The target is a dTTP/UTP pyrophosphatase from a Spirochaetales bacterium: MHTSFCTICYAFATMRAMDTVVLASSSPRRQELLKQMGIPFIVCAEEIDESWDGSGDILEFACRLAKKKIDSVLTKHLVRGSRWFIGADTLVLCGKRILGKPKNREEAESFLKFLAGKSHRVITGVALYDRHTDRYDYTSETAWVRFAPLEEEEIQWYLNTGEWQGVAGGYRIQQRAACFVESLRGNYSTVMGLPIRSIYVILKRNNYPFFG

The starting binder is a nanobody, numbered sequentially along its chain: DVQLVESGGGLVQPGGSLRLSCAASGRTFSIYAYGWFRQAPGKAREFVVAIHNDIVLLDAVSLEGRFTISRDNAKNTVYLQINSLRPEDTAVYYCASPSNPGYLNPREQSTYDYWGQGTLVTVSS

Structure prediction before any mutation:
């Protein structure tokens, strides 16, 4: 009885002590993951140019895109009173090919056929901006996903769900595409687009008040 | 029973000012977010500004410095001060709030569970 009441009171106090974070992403997946962490947040996102700029390390590119998402919010002065900003970007790499967000059903189909029976990397870059110090911090995480061989009717079934829209690689691991995954090395949350362990670590090392 | 009641609308001349109020009842006012939306005649309802704790999120129109949101926790009221009114500001203004105290996606209307009935602002030349 004492333990139950103390646990409940502690949990409420901890939630109320956490600062609200600006999430510079409209991704429902990233919102769900922040909710899972119990971090209060407000969404403020602007479109950015996500095109590959030609060179450099892919992990650094993902982090640069994550920063760009934060900068688009700051440059347009869309949010006042906030201290903490999180941006994230997720890339799907199979072989040497980067699979962005499919433009249409045909491209989504080609992505699924390309991924079928293979392992691919899902890379999520994260940027954290602390407005009080005017400093950015970065982290990135990679997950390896192996798809089963896929029959034509499985591919069409998935495409008919519409779940391929708006996501790198043309699939959402957290929904029906889970049926295609034979194995995962790394963190599930990295594939969903917000690596929970990495977010926890980057916030802690920047003195985000998790515990009050 | 959560209720949001807007007031303070009216007819004003261009360049004038209005202060809209949104009185909230049926909840612990201070822990929730509140947003203002507006709907001009013949147009879709659009986001204007939102507040959660001390954080204010603005639409592009609000960036001109003409719209200021604030809250008074003692009165359970959110305010929208509109200055330098223009004819294009003519609209019904709605106050809205989500049922979840920790999270807000301010531009996504479906995340707001409670809506007021609106207050009409008319700016005429």
């Amino acid at each position: 009885m004492h333990t139950s009441f103390c646990t409940i009171c502690y949990a409420f106090a901890t939630m109320r002590a956490m600062d609200t974070v600006v999430l510079a992403s409209s991704s429902p997946r990233r919102q769900e993951l922040l909710k899972q962490m119990g971090i209060p947040f407000i969404v403020c996102a602007e479109e950015i140019d996500e095109s590959w700029d030609g060179s450099g390390d892919i992990l650094e590119f993902a982090c640069r895109l994550a920063k760009k998402k934060i900068d688009s919010v700051l440059t347009k002065h869309l949010v006042r009173g906030s201290r903490w900003f999180i941006g994230a970007d997720t890339l799907v790499l199979c072989g040497k090919r980067i699979l962005g967000k499919p433009k249409n059903r045909e491209e989504a189909e080609s992505f699924l056929k390309f991924l079928a029976g293979k392992s691919h990397r899902v890379i999520t870059g994260v940027a954290l901006y602390d407005r009080h110090t005017d400093r950015y911090d970065y982290t990135s995480e990679t997950a390896w996903v192996r798809f089963a061989p896929l029959e034509e009717e499985e591919i069409q079934w998935y495409l008919n769900t519409g779940e391929w829209q708006g996501v790198a690689g043309g699939y959402r691991i957290q929904q029906r595409a889970a049926c295609f995954v034979e194995s995962l090395r790394g963190n599930y949350s990295t594939v969903m687009g917000l690596p929970i362990r990495s977010i926890y670590v980057i916030l802690k090392r920047n003195n985000y008040p998790f515990f009050g | 029973d959560v209720q949001l009641v807007e007031s303070g609308g009216g007819l004003v001349q261009p360049g004038g000012s209005l202060r809209l109020s949104c009185a909230a009842s049926g909840r612990t006012f201070s822990i929730y977010a509140y947003g203002w939306f507006r709907q001009a005649p013949g147009k879709a309802r659009e986001f204007v500004v939102a507040i959660h704790n001390d954080i204010v999120l603005l639409d592009a129109v609000s960036l001109e410095g003409r719209f200021t949101i604030s809250r008074d926790n003692a009165k359970n009221t959110v305010y929208l001060q509109i200055n330098s009114l223009r004819p294009e500001d003519t609209a019904v203004y709605y106050c809205a709030s989500p049922s979840n105290p920790g999270y807000l996606n301010p531009r996504e209307q479906s995340t707001y569970d409670y809506w007021g009935q609106g207050t009409l602002v008319t700016v005429s030349s």

The site centers on the target's Phe41–Cys44 strand and Leu78–Ser82 loop, with Thr20 and Lys35 alongside. The binder's CDR3 forms backbone hydrogen bonds with the strand, and its CDR2 with the loop. Every structure and outcome here is predicted, not measured. Each design alters the template, meaning the best binder so far, and substitutions are always in the binder.

Does Leu58Gly + Pro106Leu strengthen the binder's hold? Yes, predicted binding is far stronger, and this becomes the template. In CDR2, Gly58 keeps the backbone bond to target Leu78. In CDR3, Leu106 touches only target Ile42, where proline also reached Val43. Binder Ile55 gains Ile42, while Leu57 loses it. These shifts do not clearly explain the gain.

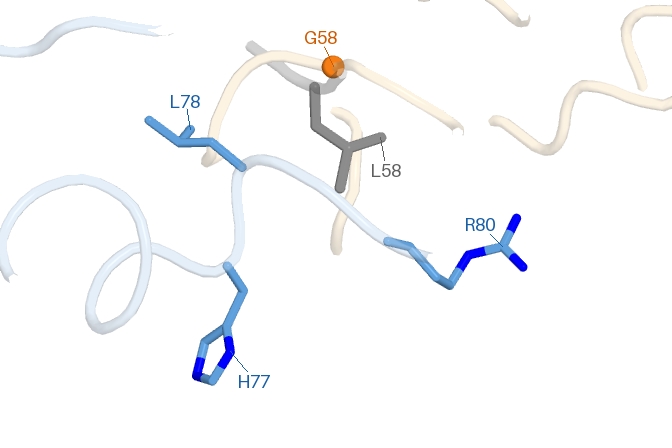
Leu58Gly near target His77, Leu78 and Arg80, with the old side chain gray, the new orange and the target blue. Only one of the repeated predictions is pictured each time, with dashes for its possible hydrogen bonds; the text goes by what most predictions agree on, which may be fewer bonds.

Is it correct that Ile55Met + Leu57Ile outperforms the template? No, it is predicted to do far worse, with no reliable placement on the target. These CDR2 positions had rested against target Thr20, Ile42 and Ser82 (Ile55) and Cys44 (Leu57). Either change of shape could spoil the fit.

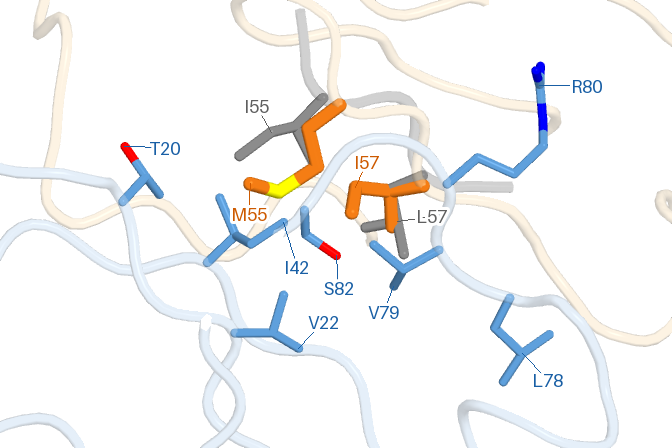
Ile55Met + Leu57Ile near target Thr20, Ile42, Val79 and Ser82.

What does Leu57Ile + Gly102Thr do to affinity? It raises predicted affinity, and both substitutions are kept. Ile57 trades target Cys44 for hydrophobic Ile42 and Val79. In CDR3, Thr102 still bonds to target Phe41's backbone and adds contact with Pro40. Binder Tyr103 and Arg107 gain bonds to the backbone of target Phe41 and Ala45, respectively. With Ile57 accommodated here, Met55 looks like the earlier problem.

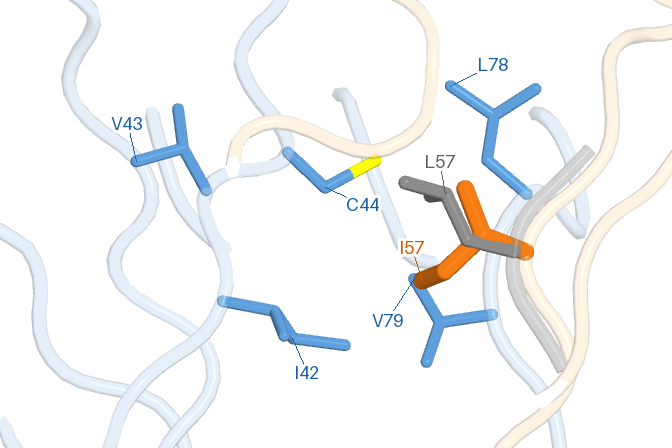
Leu57Ile near target Ile42, Cys44 and Val79.

Would Ile55Lys + Leu104Phe disrupt binding? Yes, severely in the prediction, which finds no dependable pose. Lysine brings charge to a position beside hydrophobic target Ile42. Phenylalanine adds bulk where Leu104 bonded to the backbone of target Phe41 and Val43. Either could be responsible.

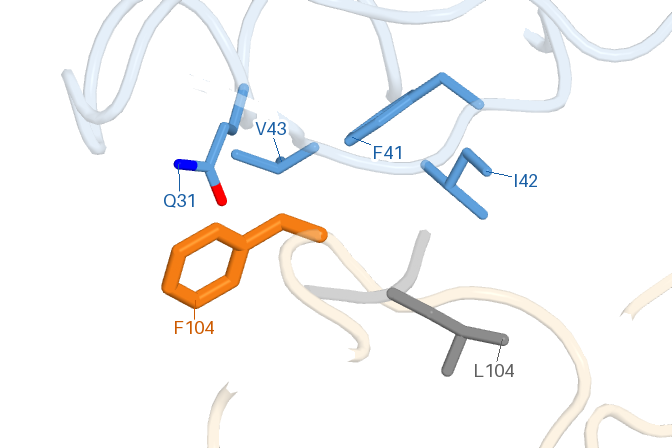
Leu104Phe, laid onto the template's pose, near target Phe41, Ile42 and Val43.

Were the binder to carry Ile55Phe + Val56Arg, how would it fare? Likely far worse than the template. Phe55 keeps isoleucine's contacts and adds target Gly81, and Arg56 retains the backbone bond to target Arg80, but binder Ile57 loses target Val79. The ring may crowd the loop, or the two arginines may repel.

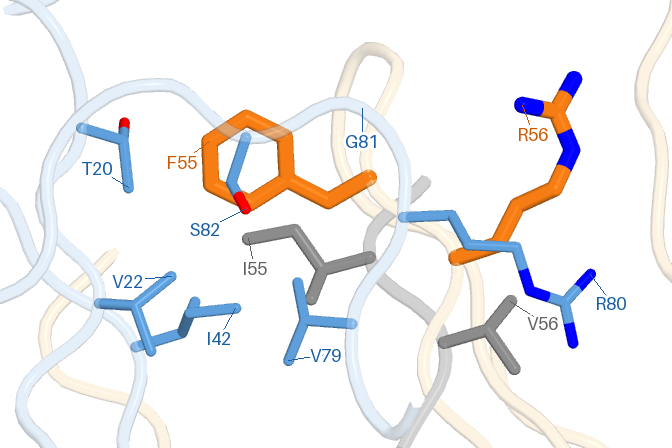
Ile55Phe + Val56Arg near target Ile42, Val79, Arg80 and Gly81.

Does Gly58Leu + Tyr103Leu reduce affinity? Yes, predicted affinity falls sharply. Leu58 adds packing against target Leu78 and Arg80. Leu103 still touches target Lys35 and Phe41 and reaches Gln31, but binder positions 102 through 104 all lose their hydrogen bonds to Phe41. The tyrosine may help seat CDR3 along the strand.

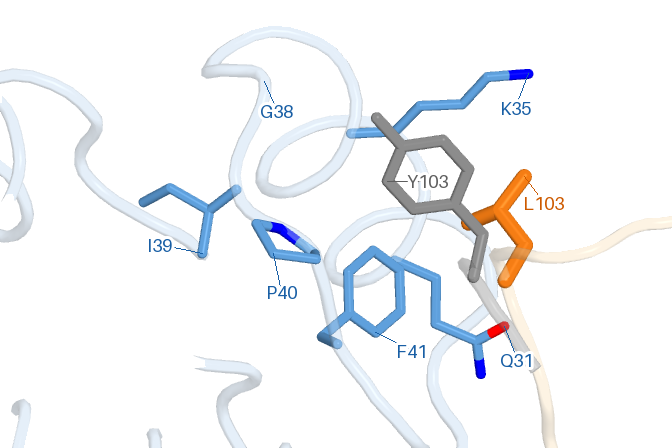
Tyr103Leu near target Gln31, Lys35 and Phe41.

Does Ile55Asn + Val56Tyr tighten binding? No, modelled binding is much weaker, and the pose is uncertain. Polar asparagine probably suits target Ile42 poorly, while tyrosine puts a large ring where valine bonded to target Arg80's backbone.

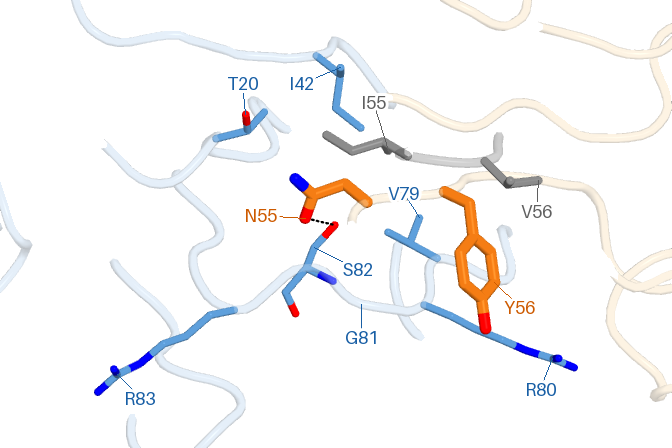
Ile55Asn + Val56Tyr near target Thr20, Ile42 and Arg80.

Is it fair to say that Gly58Thr + Arg107Val beats the template? No, it falls far short in the prediction. Thr58 keeps the backbone bond to target Leu78. In CDR3, Arg107 had bonded to target Ala45's backbone and formed a salt bridge with Glu46. Valine can do neither and touches target His77 instead. Binder Thr102 and Tyr103 also lose their bonds to target Phe41.

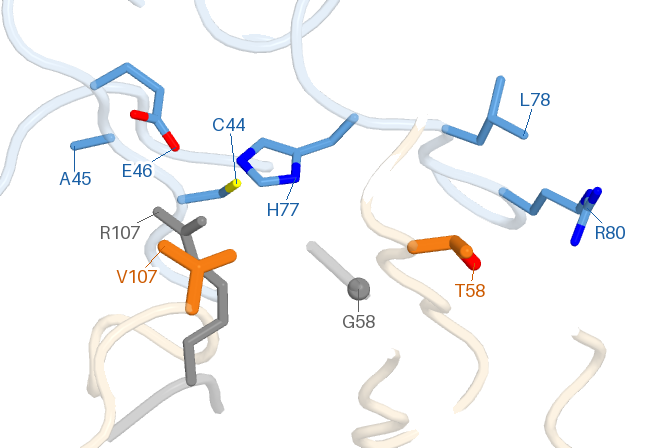
Arg107Val + Gly58Thr near target Ala45, Glu46, His77 and Leu78.

What effect does Val56Ile + Arg107Thr have on affinity? It lowers predicted affinity greatly. Ile56 preserves the backbone bond to target Arg80. Thr107, like valine, swaps target Ala45 and Glu46 for His77, and bonds to target Phe41 again go missing. This suggests that position 107 needs arginine's reach and charge, though neither replacement is made alone.

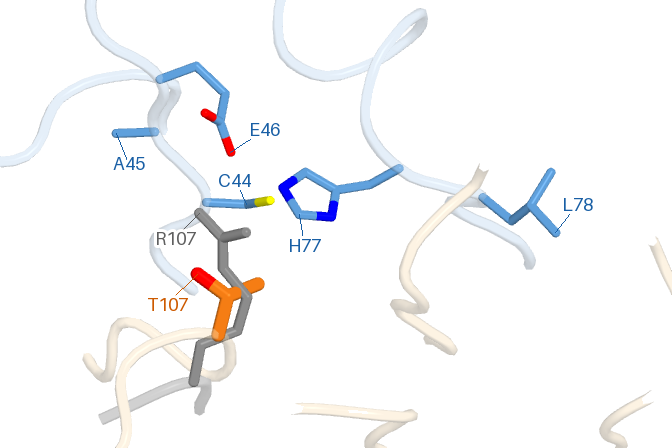
Arg107Thr near target Ala45, Glu46 and His77.

Would Ile55Leu + Asn105Lys disrupt binding? Yes, the predicted loss is large. Leu55 exchanges target Thr20 for Val79. In CDR3, Lys105 lies against target Val43 as asparagine did, but binder Arg107 loses its bond to target Ala45. Position 55 may need isoleucine's exact branching, although the added charge could also be at fault.

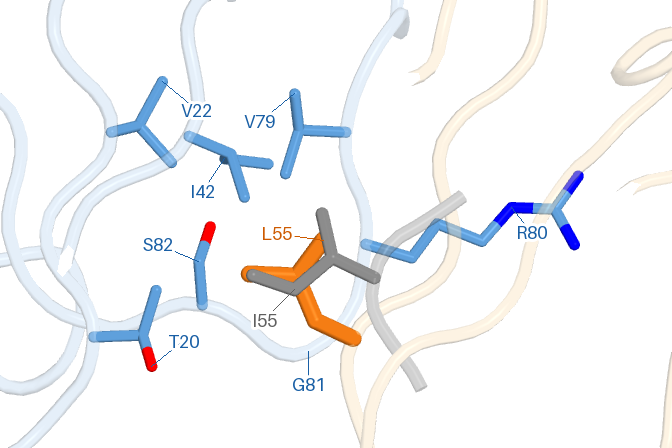
Ile55Leu near target Thr20, Ile42, Val79 and Ser82.

How would a binder carrying Gly58Leu + Gln109Glu fare? Likely better, so it becomes the template. Leu58 keeps the backbone bond and adds side-chain packing against target Leu78 and Arg80, while framework Leu63 picks up target His77. CDR3 position 109 makes no lasting contact before or after, though its new charge could matter. In hindsight, Tyr103Leu probably caused the loss when paired with Gly58Leu, and Pro106Leu may have driven the first gain.

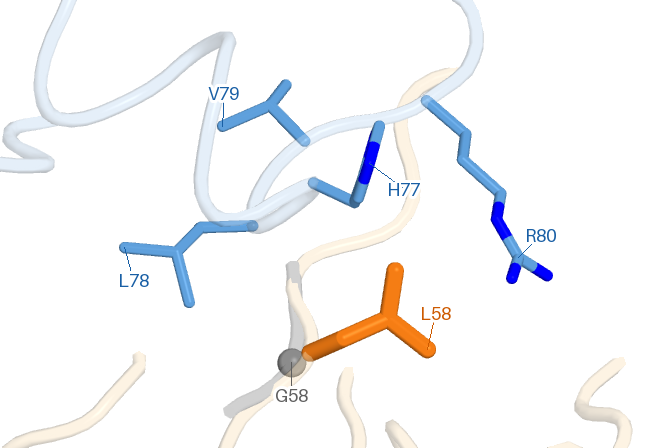
Gly58Leu near target His77, Leu78 and Arg80.

Does Asp54Phe + Val56Thr reduce affinity? Yes, computed affinity drops steeply. CDR2 position 54 only grazes target Arg80 and Gly81 with either side chain, and Thr56 keeps the backbone bond to Arg80. The contacts offer no explanation, though losing a negative charge near that arginine may matter.

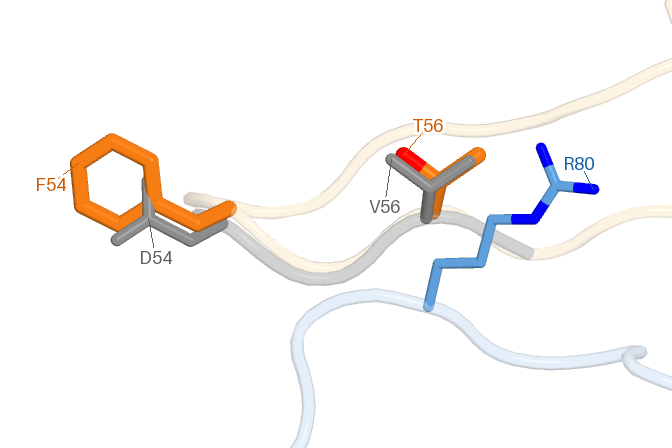
Val56Thr + Asp54Phe near target Arg80.

Does Val56Ser + Leu58Glu strengthen the hold? No, it is expected to weaken greatly. Both backbone bonds survive, and Glu58 forms a salt bridge with target Arg80, but leucine's packing against target Leu78 and Arg80 disappears. The charge pair apparently cannot offset replacing two hydrophobic side chains with polar ones.

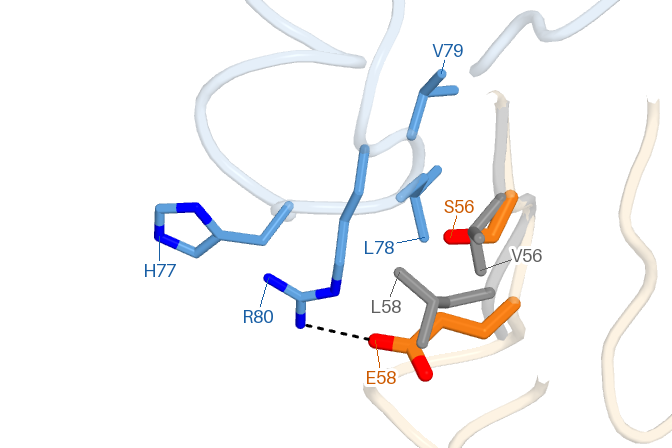
Leu58Glu + Val56Ser near target Leu78 and Arg80.

Is it true that Leu104Val + Leu106Gly outperforms the template? No, its predicted binding is far poorer. Val104 touches target Ile42 and keeps the backbone bond to Val43, but binder positions 102 through 104 all lose their bonds to Phe41. Gly106 gives up packing on target Ile42 for a backbone bond to Val43. Smaller side chains may leave CDR3 poorly seated.

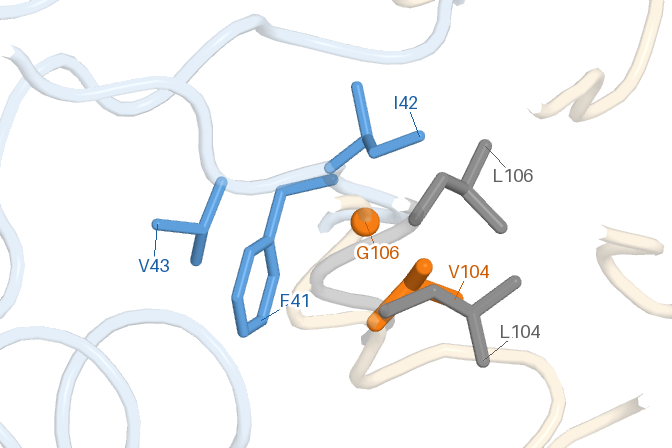
Leu104Val + Leu106Gly near target Phe41, Ile42 and Val43.

What does Leu58Ile + Tyr103Asp do to affinity? It lowers it substantially in the model. Ile58 packs against target His77 and Leu78 but no longer Arg80. Asp103 gains a hydrogen bond to target Phe41's backbone yet loses Lys35, forming no salt bridge with it. Binder Ile55 also loses target Ile42. Extra hydrogen bonding seems a poor substitute for the lost packing.

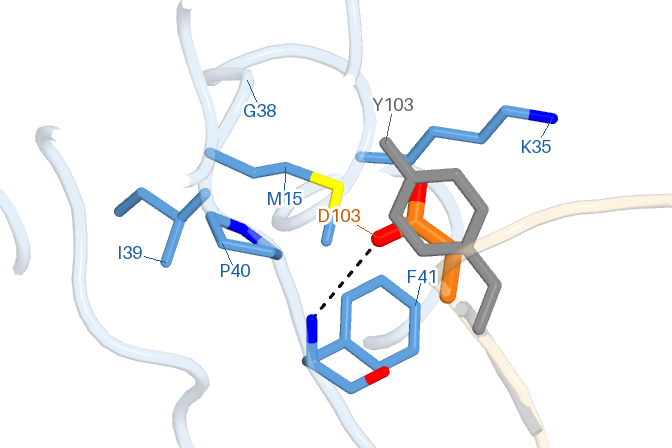
Tyr103Asp near target Lys35 and Phe41.

Would Ile31Tyr + Tyr103Met disrupt binding? Yes, predicted binding suffers heavily. In CDR1, Tyr31 reaches target Phe12, where isoleucine had no stable contact. Met103 reproduces tyrosine's contacts with target Lys35 and Phe41, but binder Thr102 loses its bond to Phe41. A flexible chain may brace CDR3 less well than a ring, though Tyr31 could share the blame.

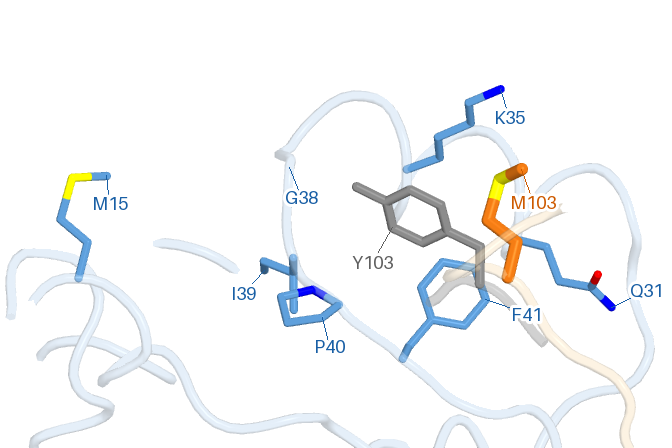
Tyr103Met near target Lys35, Pro40 and Phe41.

Were the binder to carry Ile57Lys + Tyr103Asp, how would it compare? Likely far worse, with no trustworthy pose. Both substitutions put charge where side chains had packed: Ile57 against target Ile42 and Val79, and Tyr103 against target Lys35 and Phe41.

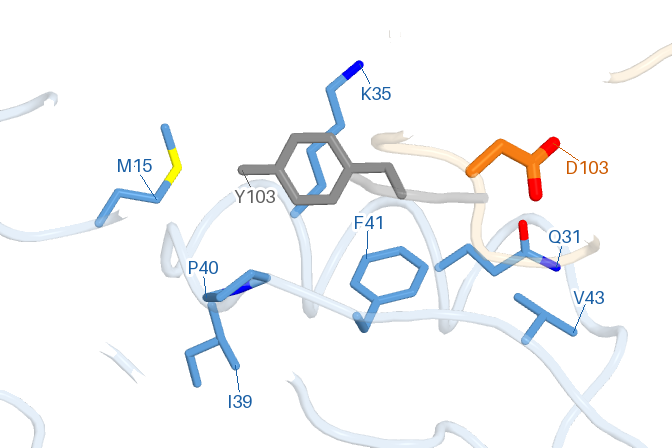
Tyr103Asp, laid onto the template's pose, near target Lys35 and Phe41.

The best design overall carries Leu57Ile + Gly102Thr + Pro106Leu + Gln109Glu, with Leu58 restored. It is predicted to bind far better than the starting binder, with a confidently modelled interface: DVQLVESGGGLVQPGGSLRLSCAASGRTFSIYAYGWFRQAPGKAREFVVAIHNDIVILDAVSLEGRFTISRDNAKNTVYLQINSLRPEDTAVYYCASPSNPTYLNLREESTYDYWGQGTLVTVSS

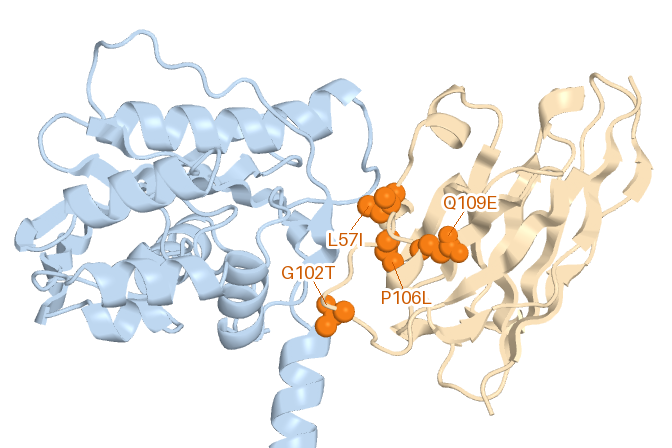
The final complex, with the target pale blue, the binder pale orange and side chains that differ from the start as orange spheres.

The predictions favor a binder that surrounds target Ile42 with aliphatic side chains: Ile55, Ile57 and Leu106. Along the target's loop, they favor Val56, whose backbone bonds to Arg80, and Leu58, which bonds to and packs against Leu78. Along the strand, they favor Thr102, an aromatic Tyr103 against target Lys35 and Phe41, and Leu104 bonding to the backbone of Phe41 and Val43. Binder Arg107 supplies a long, positive side chain for target Ala45 and Glu46.

The predictions disfavor charge at binder positions 55, 57, 58 and 103, and shrinking 104 and 106 together. Every design that replaces Ile55, Val56, Tyr103, Leu104 or Arg107 is predicted to do far worse, although the substitutions come in pairs, so each individual preference is an inference. New contacts are a poor guide on their own, especially when they come at the cost of CDR3's hydrogen bonds to target Phe41.